# A minibinder against an actinomycete pyridoxamine 5'-phosphate oxidase

The target is an FMN-binding protein from Actinomycetes, annotated as a pyridoxamine 5'-phosphate oxidase; the sequence here may be a single domain of it. The site spans several strands and their flanking loops and helices, and mixes hydrophobic and charged side chains.

Target sequence: MSSSSQTEQQQITFDEVSGLLAEARNYWICTVRPDSRPHAAPVWAVWRNGCVVFSSPDSTVKARNLETNAEATVHLESGDEVVIVDGHATRVDDEDELRALGAAFTEKYGAITGVAYDLVQARSMGMAVISVRAEVVRGWHAGAAFMANRWTLGPDGLPVAQTSVNAADLA

The starting binder, a helical protein of 75 residues: SSSEEKIEKFQEEFKELLKELIEAKKNGASSETIQKIIQKMKQLVADFIDNIDDDDDYFEFIIFNLIFKVINYLQ

Structure prediction before any mutation:
Amino acid sequence: MSSSSQTEQQQITFDEVSGLLAEARNYWICTVRPDSRPHAAPVWAVWRNGCVVFSSPDSTVKARNLETNAEATVHLESGDEVVIVDGHATRVDDEDELRALGAAFTEKYGAITGVAYDLVQARSMGMAVISVRAEVVRGWHAGAAFMANRWTLGPDGLPVAQTSVNAADLA
Amino acid sequence: SSSEEKIEKFQEEFKELLKELIEAKKNGASSETIQKIIQKMKQLVADFIDNIDDDDDYFEFIIFNLIFKVINYLQ
Repeated sequence: MSSSSQTEQQQITFDEVSGLLAEARNYWICTVRPDSRPHAAPVWAVWRNGCVVFSSPDSTVKARNLETNAEATVHLESGDEVVIVDGHATRVDDEDELRALGAAFTEKYGAITGVAYDLVQARSMGMAVISVRAEVVRGWHAGAAFMANRWTLGPDGLPVAQTSVNAADLA
Repeated sequence: SSSEEKIEKFQEEFKELLKELIEAKKNGASSETIQKIIQKMKQLVADFIDNIDDDDDYFEFIIFNLIFKVINYLQ
């Protein structure tokens, strides 16, 4: 591998961002309270078909916020390898979808916890399953913050537009 | 401290309901009896969330883990 590959890090790709979203253990979800104050909370989630999907009890602040304002931002943990998703939240109620999502949760988190995540039964226990469909994804590396990328996603979860900002152009 | 006391009380009450569920299942209780205990658990969670401050979001992982522990026991 050439040492010059460091320059290529300026061009984070959507495939790299999608990989980071799939591999992340923790996600921060940001929602809007009825009085317009922000709220942020960590969740476990899966990245599937352009959606960040998580589960929480129905009556939590974030679940209630999304009932009155379905706009959400989800971001990963790092300020150095940044991924930010802006999207629209809906509840997942279809049992076939819930079984597929439960299998994905179990594959991702089950080895850590020893738990099979049955999302059909979670709903019977008062847990909501919430899908944030990504509309815009932003990403950059802090050392390459000069190449900040923004993707607009279509309904299939694939980019339909991309813009990039080079920090050298802002000086 | 009052939020810590509320969480400890919730955990103790939830554990007691879990013990009740385990005992009922060991004794071959009906589906109706099992569902009554589950409804008590759901109500306990709902009441706890309604009575905790909005700023005490750390309870979410406690509840998430407890709920999936119950679900796995019932499988």

Every structure and binding effect below, however plausible, is computed and has not been measured. The binder lays helix 3 across the site, with helix 2 alongside. Each mutant is made from, and compared with, the best design so far, which we call the working design.

## The helices at target W44 and M125

The F61I mutant is predicted to keep about the affinity of the starting design. The phenylalanine on helix 3 rests against target W44, and isoleucine holds that contact while also reaching P42 and V43. The wider reach brings no clear benefit, so F61 stays.

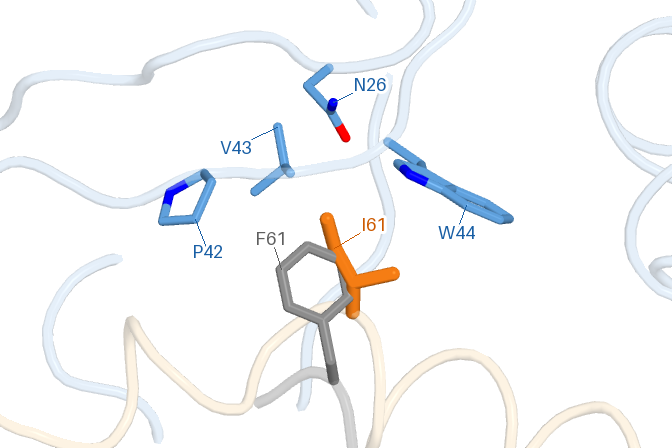
F61I beside target P42, V43 and W44, with the old side chain gray, the new one orange and target residues blue. Each close-up shows one of several predicted models, with close polar atoms joined by dashes; the description keeps to bonds found in a majority of the models.

In modelled binding, I38Q outperforms the starting design. The isoleucine on helix 2 leans on target M125, whereas glutamine makes no lasting contact. The gain may come from how the helix resettles: binder V45 now meets M125, and binder I49 touches target G126 and makes a backbone hydrogen bond to S59. Call these new contacts the helix 2 grip. I38Q enters the working design.

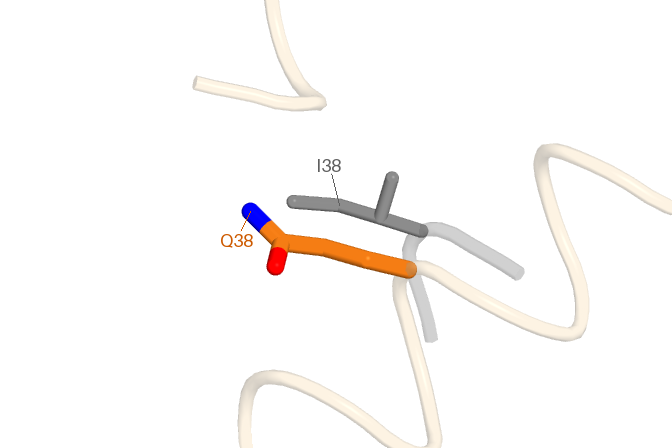
I38Q, with the old binder laid onto the new pose and no target residue close enough to draw.

## Helix 3 along the target's V115–Y117 loop

The computed outcome of N72W is a large loss of binding. The asparagine hydrogen-bonds to the backbone of target A116. Tryptophan lies against target V115 and A116 but gives up that bond, and the helix 2 grip goes too. Bulk seems a poor substitute for a well-placed amide.

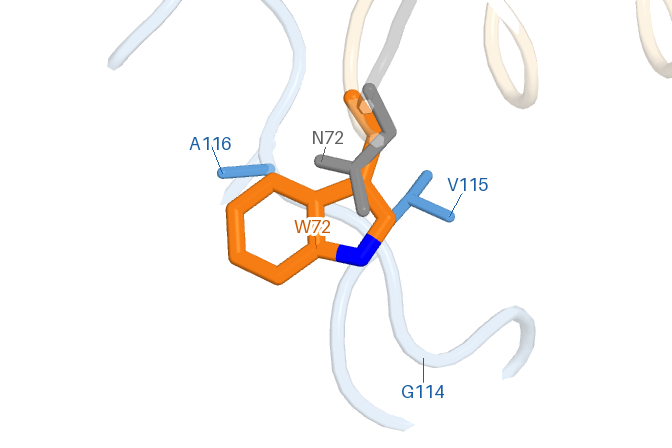
N72W beside target G114, V115 and A116.

With F64T, the target is expected to find the binder a looser partner. The ring sits among target S55, F105 and Y117, while threonine reaches only M127, probably leaving an aromatic pocket underfilled. The helix 2 grip is again lost.

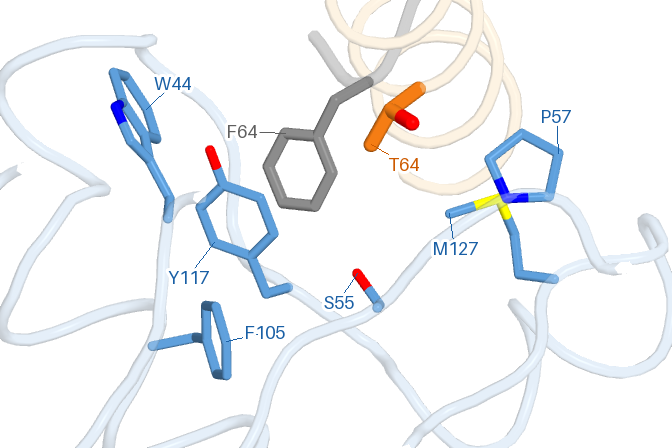
F64T among target S55, F105, Y117 and M127.

The K69E mutant is predicted to lose affinity. The lysine only grazes target V115, yet with glutamate that touch disappears and the pose shifts. Reversing the charge may matter more than so slight a contact suggests.

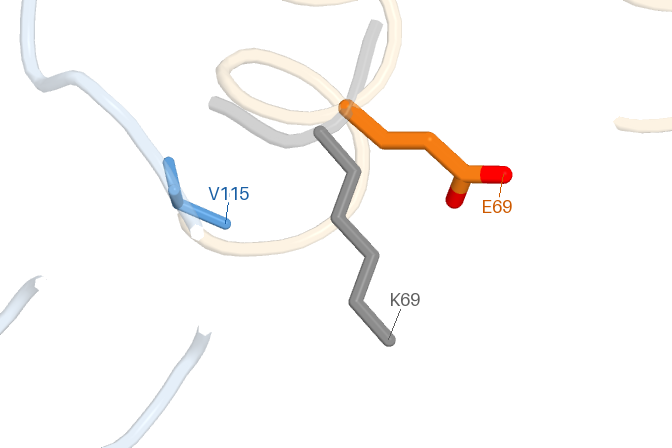
K69E beside target V115.

## The hydrophobic surface between target P57 and Y117

Modelled binding of V45T falls short of the working design. Threonine is about the size of valine, but its hydroxyl presumably suits target M125 less well than a methyl does. That contact goes, the binder shifts, and its Q38 and M41 meet the methionine instead.

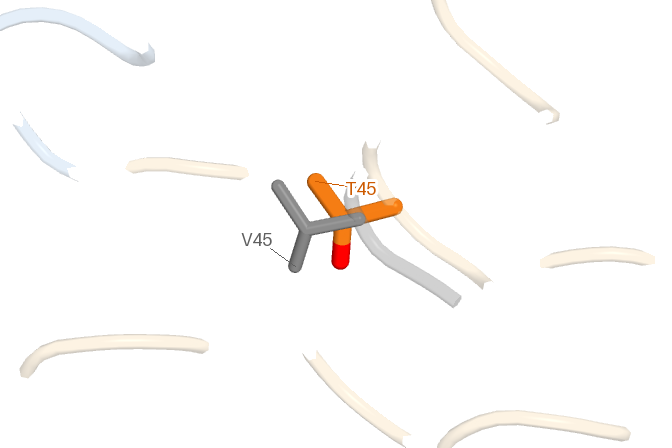
V45T, with the old binder laid onto the new pose and no target residue near enough to show.

For F68L, the predicted result is better engagement of the target. The phenylalanine on helix 3 touches target Y117, L119, A122 and M127; leucine keeps Y117 and A122 and adds D118. Farther away, binder I52 moves from target P57 to S59 and T60, and binder D57 reaches T60. A smaller hydrophobe may let the whole helix seat better. The working design now carries I38Q/F68L.

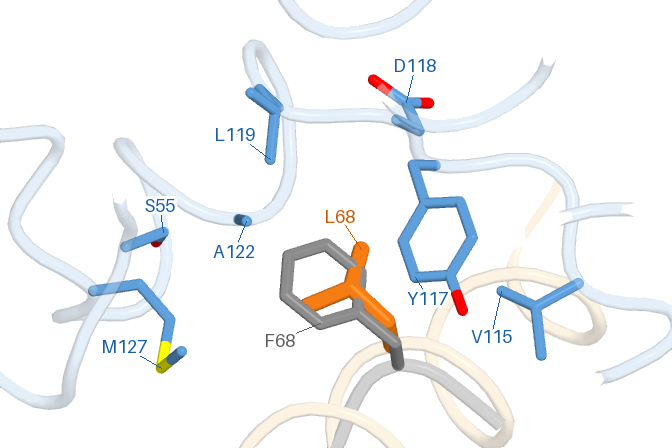
F68L among target Y117, D118, L119, A122 and M127.

Introducing A46P is expected to make the binder a far looser partner. The alanine has no steady contact, and proline merely brushes target S59. Proline lacks the backbone NH that a helix needs, so it probably distorts helix 2, whose grip is lost.

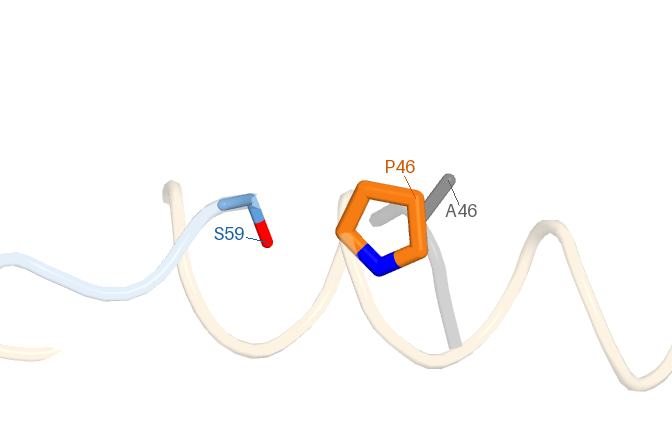
A46P near target S59, with the old binder laid onto the new pose.

The L68Q mutant is predicted to lose a great deal of affinity. Glutamine stays against target Y117 and even hydrogen-bonds to the backbone of D118, but it leaves A122, and the helix 2 grip lapses. The new bond apparently cannot repay the cost of putting an amide in a hydrophobic spot.

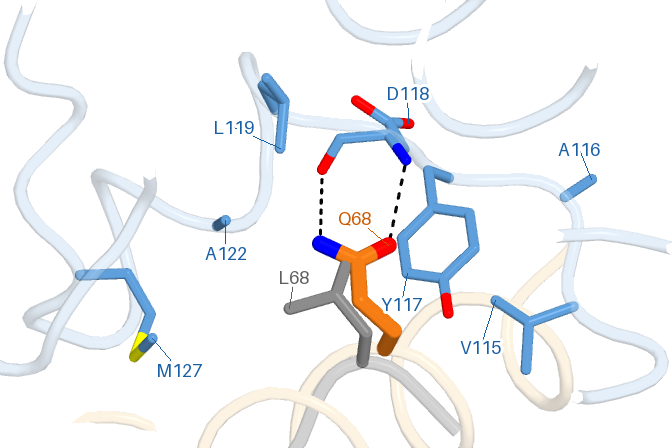
L68Q among target V115, Y117, D118 and A122.

Computed binding of F64W falls far below that of the working design. The mutant cannot be placed reliably on the target, so its contacts are unknown. Since threonine also does worse, the pocket formed by target S55, F105 and Y117 seems sized for phenylalanine.

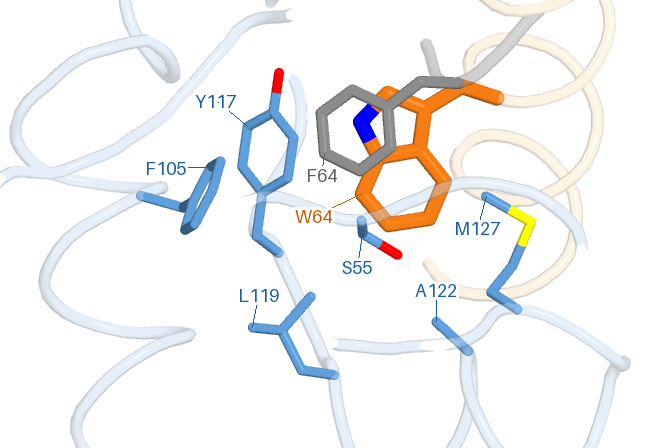
F64W with target S55, F105 and Y117.

## Around the rim of the interface

The predicted effect of K69Y is a large loss. In the working design, the lysine now lies against target V115, but with tyrosine no convincing complex emerges. Like glutamate, tyrosine removes a positive charge and a long flexible chain, either of which may matter.

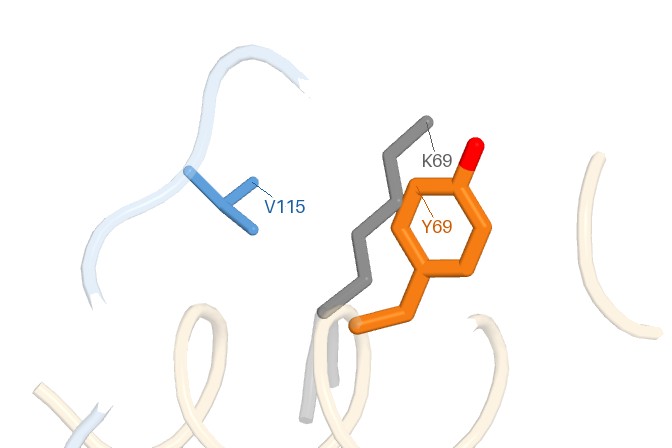
K69Y beside target V115.

With I49Y, the target is expected to hold the binder much more loosely. The isoleucine fits against target P57 and G126, with its backbone bonded to S59. Tyrosine lies over target P57, S59 and T60, the pose shifts, and binder I52 loses S59 and T60. The larger ring plausibly crowds its neighbour out.

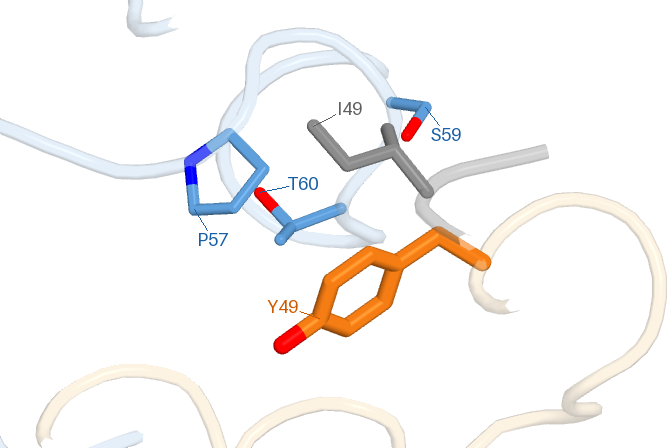
I49Y by target P57, S59 and T60, with the old binder laid onto the new pose.

The D55E mutant is computed to lose affinity sharply. Neither side chain makes a lasting contact with the target. The helix 2 grip disappears, but the contacts do not explain why an extra methylene near the start of helix 3 should cost so much.

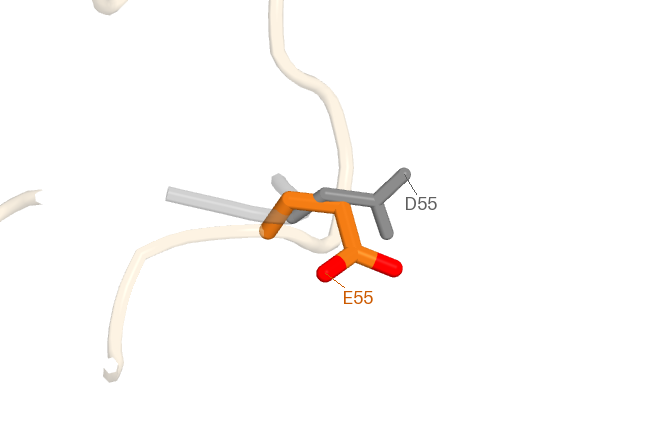
D55E, with no target residue close enough to draw.

In predicted binding, E60V greatly underperforms the working design. The glutamate on helix 3 touches target V43, hydrogen-bonds to S56 and forms a salt bridge with K62. Valine can make neither polar interaction, which probably explains why the mutant has no dependable binding mode.

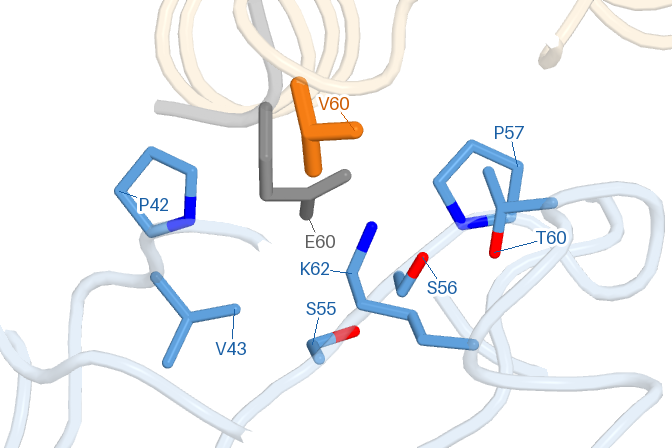
E60V among target V43, S56 and K62.

The modelled outcome of K42E is a steep drop in binding. The lysine on helix 2 rests on target M125, presumably through its methylenes, and with glutamate the binder's position becomes uncertain. The shorter chain or the reversed charge could be responsible.

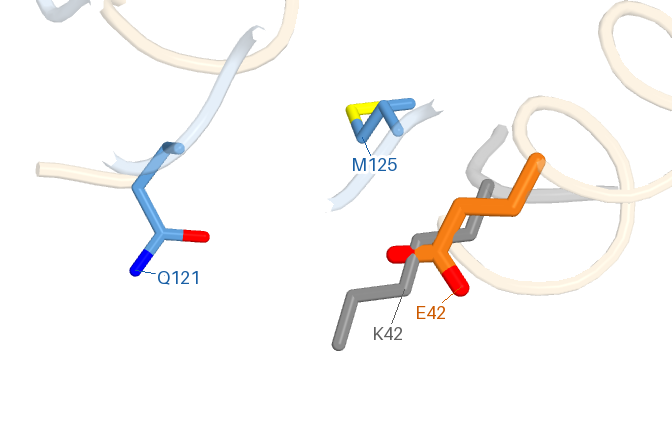
K42E near target Q121 and M125.

Building in K69I is expected to give a far looser partner. There is no trustworthy pose to show whether isoleucine keeps the lysine's contact with target V115. Acidic, aromatic and aliphatic replacements all fare worse here, suggesting that lysine supplies more than hydrophobic surface.

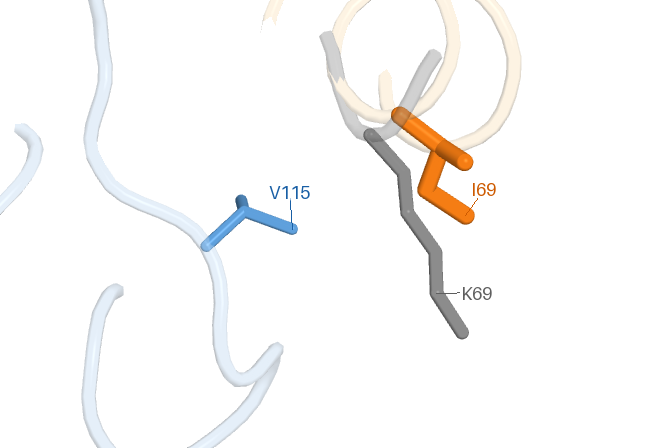
K69I beside target V115.

The N72A mutant is predicted to lose much of its affinity. Alanine cannot make the asparagine's side-chain hydrogen bond to the backbone of target A116, and the complex is poorly defined. With both a larger and a smaller residue doing badly, that bond is the likely common factor.

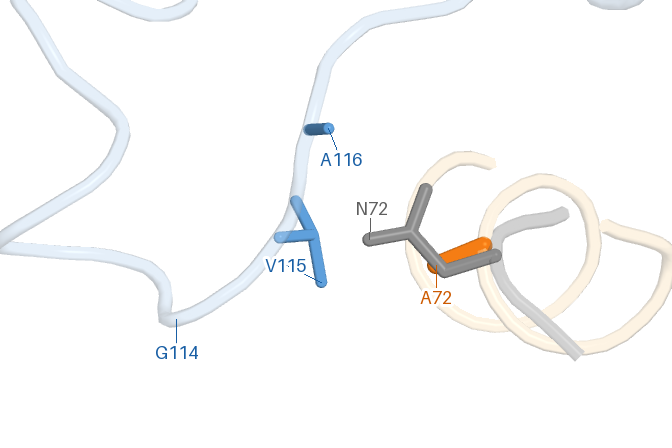
N72A beside target G114, V115 and A116.

## The interface as a whole

The best design is I38Q/F68L, which is predicted to bind far better than the starting design and has a confidently modelled interface.

Its sequence: SSSEEKIEKFQEEFKELLKELIEAKKNGASSETIQKIQQKMKQLVADFIDNIDDDDDYFEFIIFNLILKVINYLQ

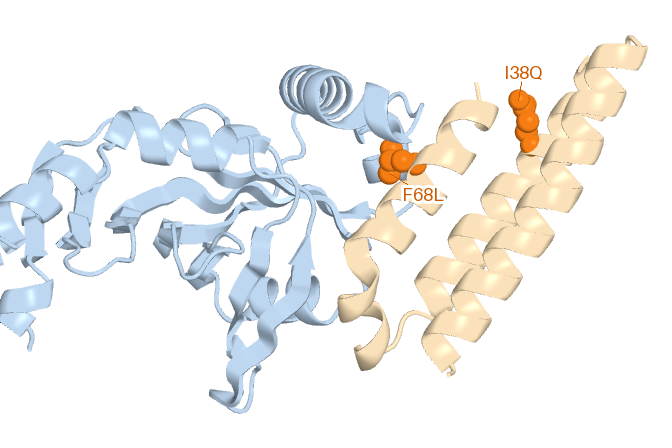
The final complex, with the target pale blue, the binder pale orange and the side chains changed by I38Q/F68L as orange spheres.

The predictions favor a hydrophobic centre on binder helix 3 with closely matched sizes: phenylalanine at 64 against target F105 and Y117, and leucine at 68 against Y117 and A122. Binder position 61 accepts phenylalanine or isoleucine over target W44. Polar anchors flank this centre, with binder E60 engaging target S56 and K62, and binder N72 bonding to the backbone of target A116. Binder D54 and D57 add salt bridges to target R64 and K62 respectively, though no mutant tests them.

On binder helix 2, the predictions favor valine at 45 against target M125, isoleucine at 49 by target P57 and G126, and glutamine over isoleucine at 38. They also favor keeping binder K42, K69 and D55, for reasons the contacts leave unclear. They disfavor proline at 46, oversized rings at 49 and 64, polar side chains at 45, 64 and 68, and edits that strip the hydrogen bonds from 60 or 72.